User: The target is an ATP-binding cassette domain-containing protein from Lachnospiraceae.

Target sequence: MDTIIRMEHVSKSYQLGLKSIQALKDLDFTAERGEFVAIMGRSGSGKSTFLKIAGTLEDADEGKVWIGEKEIQTLSMQERCKMRQGSIGFVFQKYQLLPEYTIWDNVCMPLYIAHQNPDRDYIQQILERAGLWERRMDYPEELSGGEQQRVAIARAMAAKPEIILADVN

Starting minibinder: MPIVVYTPEEFKQMLEEFKKYLEENKGDPYYEYYKKVYEFFKNAYDLGLLEGSIVILNVDIPDDASEELLEILFSGKKIYKVN

All structures and changes in binding here are computed, and none is confirmed by measurement.

The first candidate carries the substitution D60G. How well does it bind?

Reply: Probably about as well as the starting design, which remains the template, meaning the best design so far. At the end of the binder's second strand, glycine gives up the salt bridge to target K47 but keeps a backbone hydrogen bond to target N169. The charge pair appears dispensable.

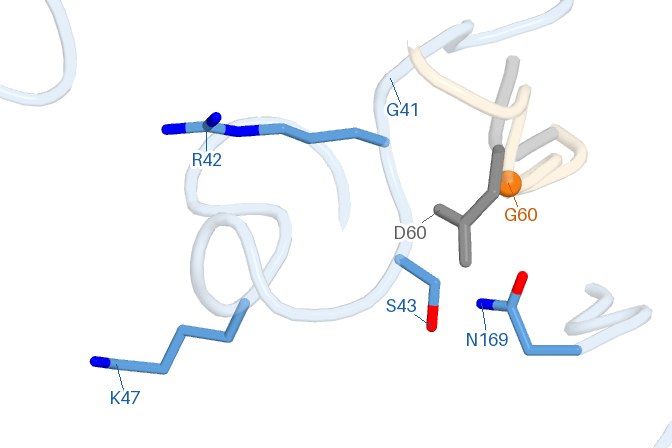
D60G near target K47 and N169, with the old side chain gray, the new one orange and target residues blue. In every panel, a dashed line is a polar contact in that particular model; only those that persist from model to model count as bonds in the text.

User: With I56S, would the binder hold the target more firmly?

Reply: No, about as firmly, by prediction. In the middle of the second strand, serine loses isoleucine's contacts with target V37, I39, F50 and L51. Such a loss is usually costly, but the backbone bonds to target I164 and A166 survive and may be what matters.

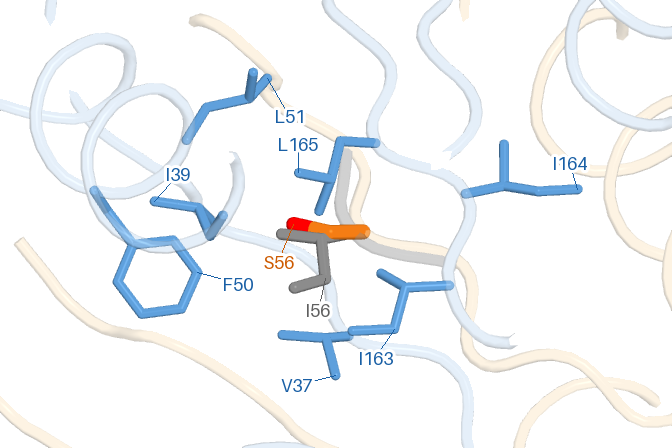
I56S among target V37, I39, F50 and L51.

User: Would V5R/I54Y likely compromise the hold?

Reply: Unlikely; it probably stays the same. On the first strand, R5 trades contact with target F29 for a salt bridge to target E35 and a hydrogen bond to the backbone of T30. On the second, Y54 leaves target A31 but still meets I4 and E32. Gains and losses may cancel.

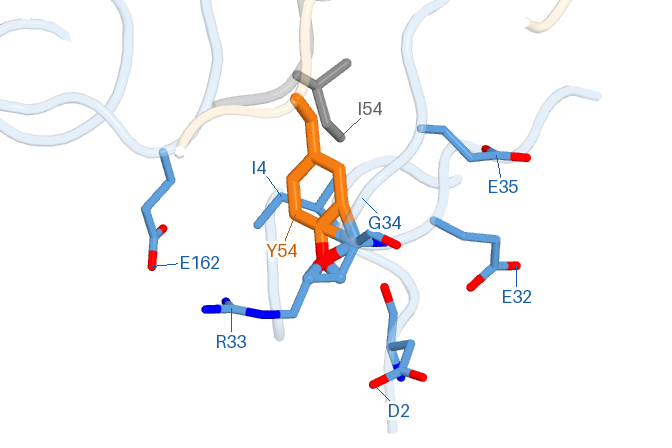
I54Y beside target I4 and E32.

User: Tell me whether D60T/Y80R leaves binding better or worse than the template's.

Reply: Neither; predicted binding is about equal. T60 replaces the salt bridge to target K47 with a hydrogen bond. On the third strand, R80 gives up tyrosine's contacts with target D28 and F29 and pairs with target E35.

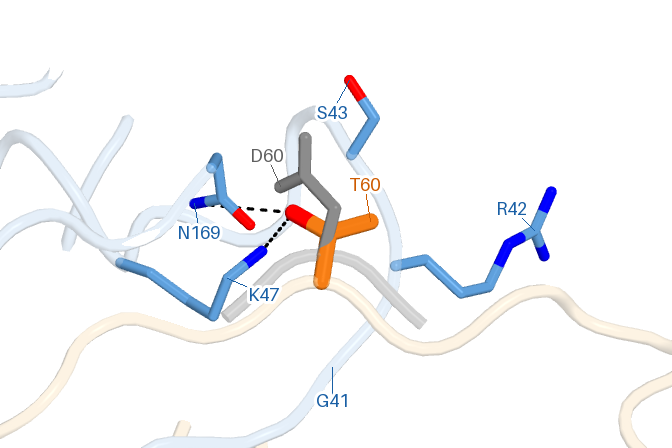
D60T near target R42, S43, K47 and N169.

User: After Y80R alone, how well does the binder bind?

Reply: Probably about as well as before. Arginine again exchanges ring contacts for the salt bridge to target E35, keeping the hydrogen bond to the backbone of target T30. Either chemistry seems acceptable here.

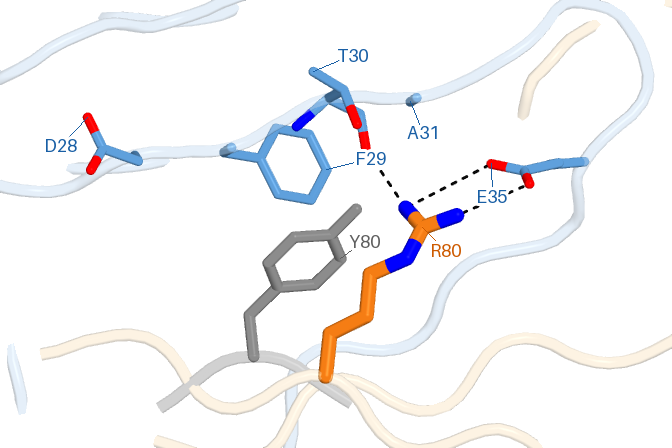
Y80R beside target D28, F29, T30 and E35.

User: Would M1I/I3V give a firmer hold?

Reply: No, the modelled hold is about as firm. At the start of the first strand, I1 loses target I39 but stays against S45, G46 and K47. V3 keeps target F29 and swaps F50 for I39, so the pair covers much the same surface.

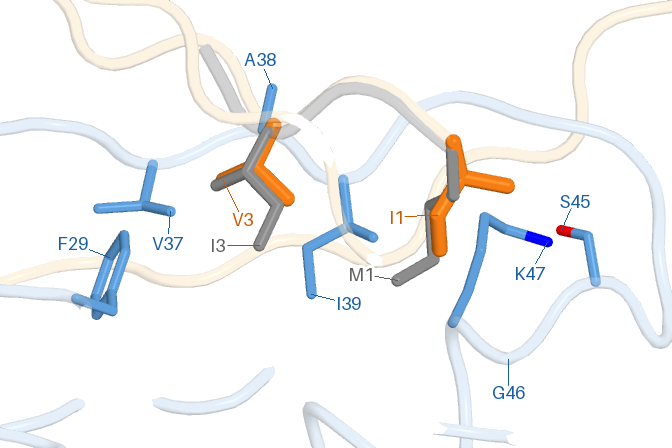
M1I/I3V near target F29, I39 and S45 to K47.

User: Is E39S/I56L likely to compromise the hold?

Reply: Unlikely; it is expected to stay the same. Binder position 39, in the second helix, only grazes target Q149 with either residue. L56 keeps the backbone bonds and remains in hydrophobic surroundings, exchanging target I39 and F50 for I5.

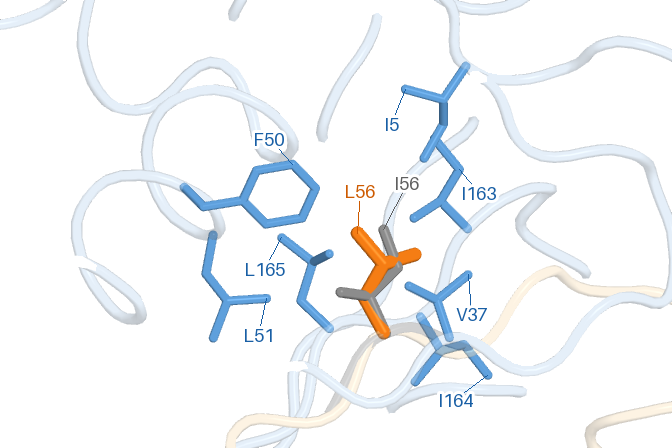
I56L among target I5, V37, L51 and L165.

User: Does V59L leave binding better or worse?

Reply: Better, by prediction, and this candidate becomes the template. Binder V59, on the second strand, makes only backbone bonds, to target I39 and G41. Leucine keeps them and also reaches target M40. Added hydrophobic contact with that methionine plausibly explains the gain, though contacts also shift elsewhere.

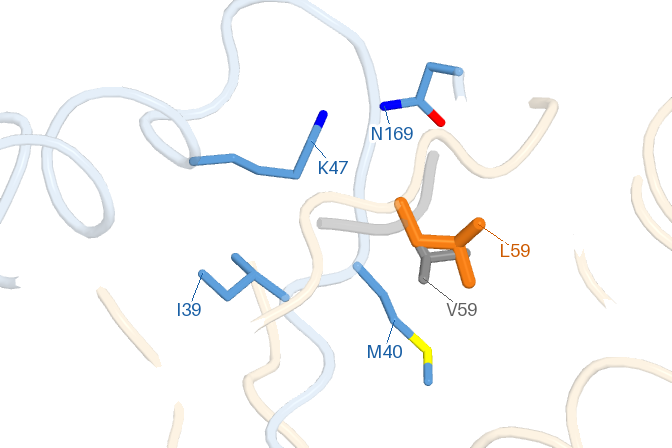
V59L beside target I39 and M40.

User: After Y6L/E51R, how well does it bind?

Reply: Probably less well, so the template stands. On the first strand, L6 still touches target F36, but without an aromatic ring. In the loop before the second strand, binder E51 forms a salt bridge with target R129, whereas R51 puts like charges together. Repulsion is a plausible cause, but the two substitutions cannot be separated.

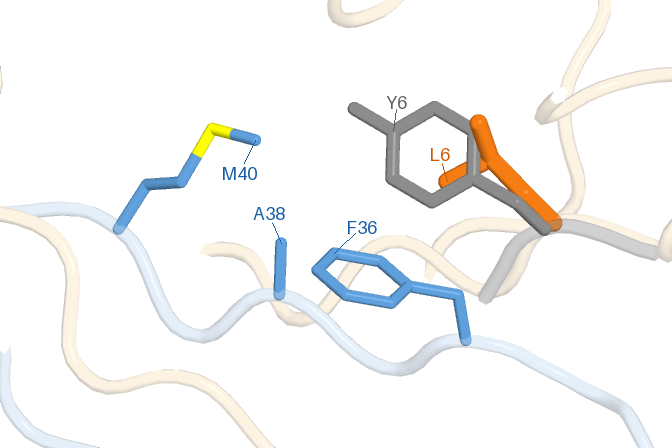
Y6L near target F36, A38 and M40.

User: With I56V, would the binder hold on more firmly?

Reply: No, about as firmly in the prediction. The shorter valine loses target L51 and I163 but retains V37, I39, F50, L165 and the backbone bonds. As with serine and leucine, the exact side chain seems to matter little.

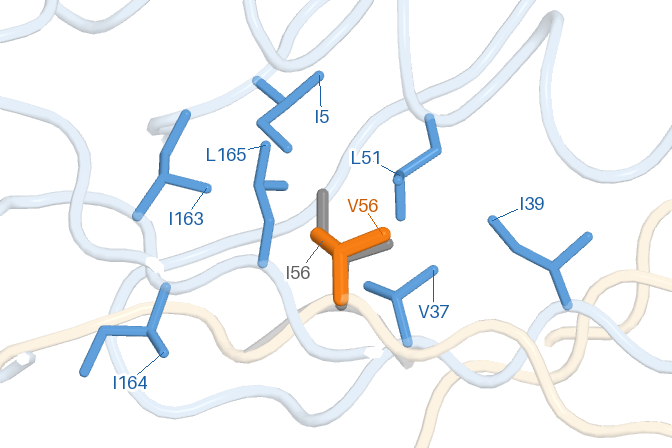
I56V among target V37, I39, L51 and I163.

User: Would P2E/S53I likely compromise the hold?

Reply: Unlikely; the hold would probably tighten, and both substitutions join V59L in the template. E2 keeps proline's backbone bond to target M40. Just before the second strand, I53 gives up serine's hydrogen bonds to target G34 and P161 and rests against P161, I163 and I164. That nonpolar patch should suit isoleucine, while removing proline may favor a regular first strand. Neither can take sole credit.

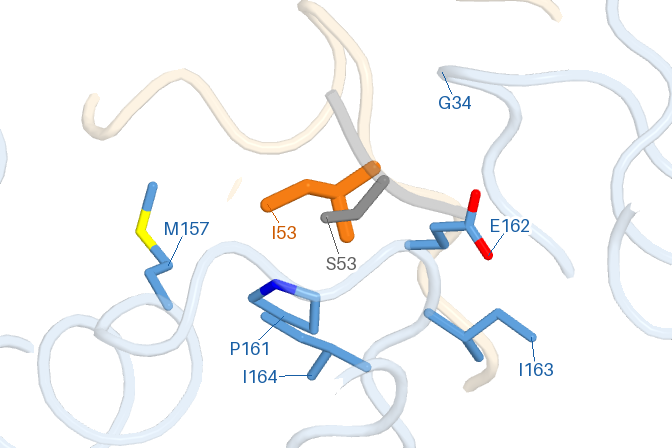
S53I beside target P161, I163 and I164.

User: Tell me whether P8K/L59I makes binding better or worse.

Reply: Neither; computed binding looks about equal, and the template is kept. In the first helix, K8 retains little of proline's contact with target G34. I59 preserves the backbone bonds and still reaches target M40, consistent with that contact being useful.

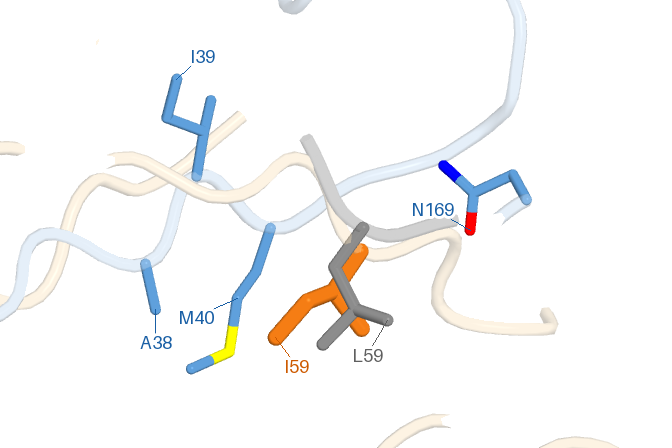
L59I beside target I39 and M40.

User: How well does the N43Q/I56V candidate bind?

Reply: Probably about as well as the template. In the second helix, Q43 loses asparagine's hydrogen bond to target Q149 but stays against R150. V56 trades target I5 and I163 for F50. The lost hydrogen bond does not look essential.

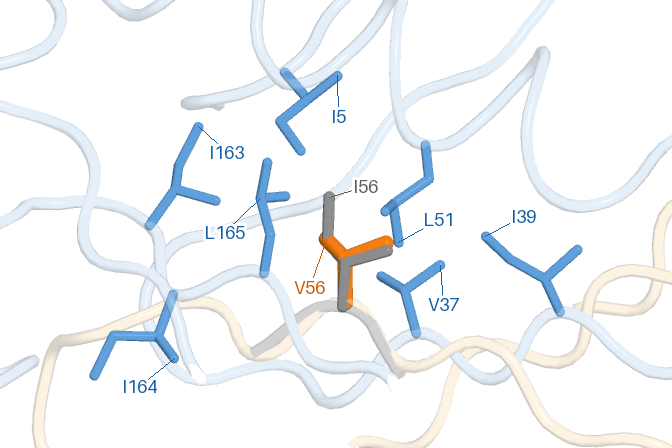
I56V near target I5, V37, I39 and I163.

User: Would F41A/K78R make the hold firmer?

Reply: No, it is predicted to be about as firm. A41, in the second helix, loses phenylalanine's contact with target F36, although binder Y45 now touches that residue and may compensate. On the third strand, R78 keeps lysine's salt bridge to target E35 and adds hydrogen bonding to T30.

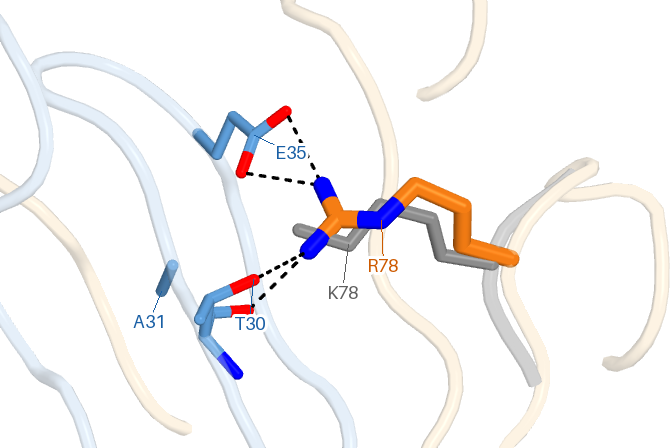
K78R beside target T30 and E35.

User: Would E39M likely compromise the hold?

Reply: Unlikely; it probably stays the same. Methionine, like glutamate, only brushes target Q149, so its hydrophobic side chain has little to work with.

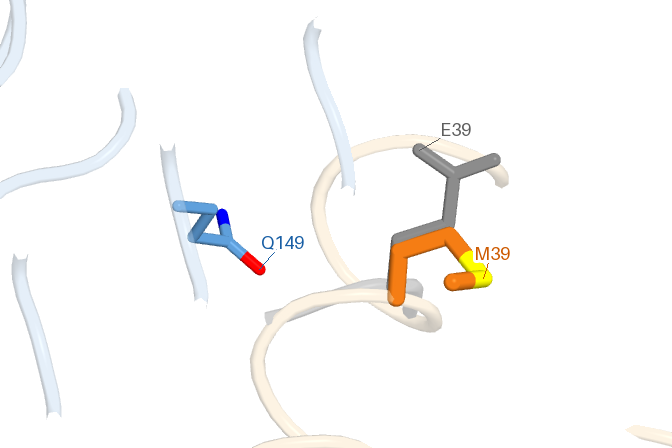
E39M near target Q149.

User: Does Y6E/I54F leave binding better or worse?

Reply: Far worse, by prediction, so neither is kept. E6 retains its backbone bond but sets a charge against the nonpolar ring of target F36. F54 shifts from target E32 and R33 toward E35, V37 and I163, and neighboring binder V55 loses its backbone bond to E35. An earlier candidate tolerates tyrosine at 54, and both candidates that replace Y6 fare worse. This points toward Y6E without isolating it.

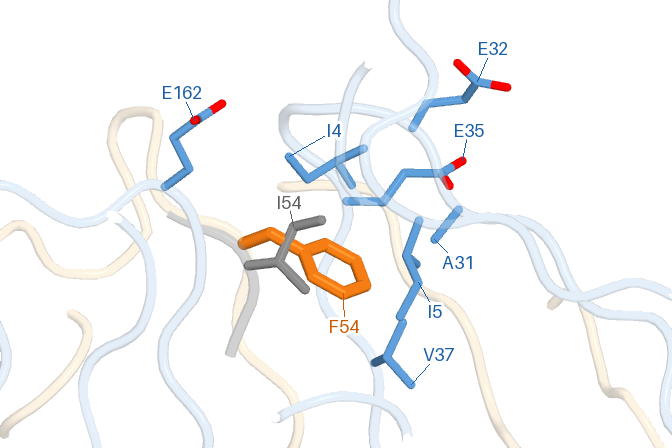
I54F among target I4, I5, A31, E35 and V37.

User: After I3V/V4W, how well does it bind?

Reply: Probably less well, and the template stays. V3 still meets target F29 and F50, and W4 keeps valine's backbone bond to target A38 and its contact with M40. These unchanged partners do not explain the drop. Since I3V is tolerated alongside M1I, crowding by the bulky tryptophan is a reasonable guess.

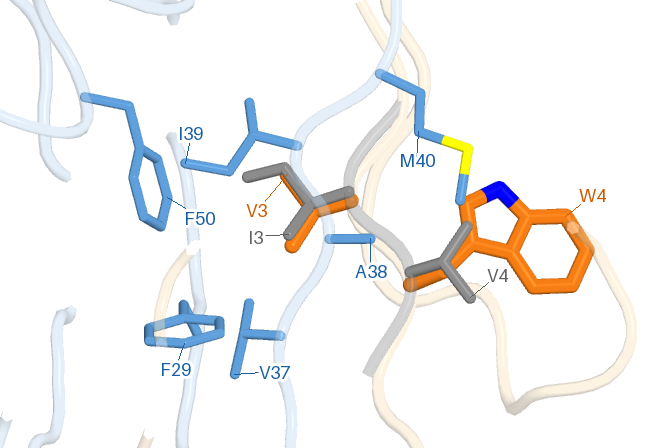
I3V/V4W near target F29, A38, M40 and F50.

User: Which design is best overall, and what does this target want?

Reply: The best carries P2E/S53I/V59L and is predicted to bind far better than the start.

Final sequence: MEIVVYTPEEFKQMLEEFKKYLEENKGDPYYEYYKKVYEFFKNAYDLGLLEGIIVILNLDIPDDASEELLEILFSGKKIYKVN

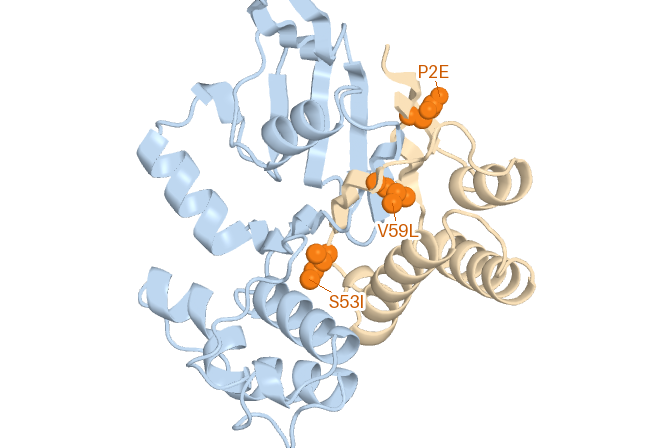
The final complex, with the target pale blue, the binder pale orange and the changed side chains as orange spheres.

The predictions favor a binder that pairs its strands with the target's. Binder positions 2, 4 and 6 make backbone bonds to target M40, A38 and F36, while positions 54 to 59 run between the target's E35 to G41 and E162 to A166 stretches. Binder F40, L47 and L49, never varied here, add hydrophobic cover around target I153.

Among side chains, they favor leucine or isoleucine at binder position 59 to reach target M40, and isoleucine at 53 against target P161, I163 and I164, together with glutamate at 2. Positions 39, 56, 60 and 80 accept varied chemistry without a predicted gain.

On the evidence of paired substitutions, the safer choices are tyrosine at 6 against target F36, an acidic residue at 51 facing target R129, a small hydrophobic residue at 4 and isoleucine at 54. The predictions disfavor the combinations that remove the ring at 6, bring a positive charge up to target R129 or put tryptophan at 4.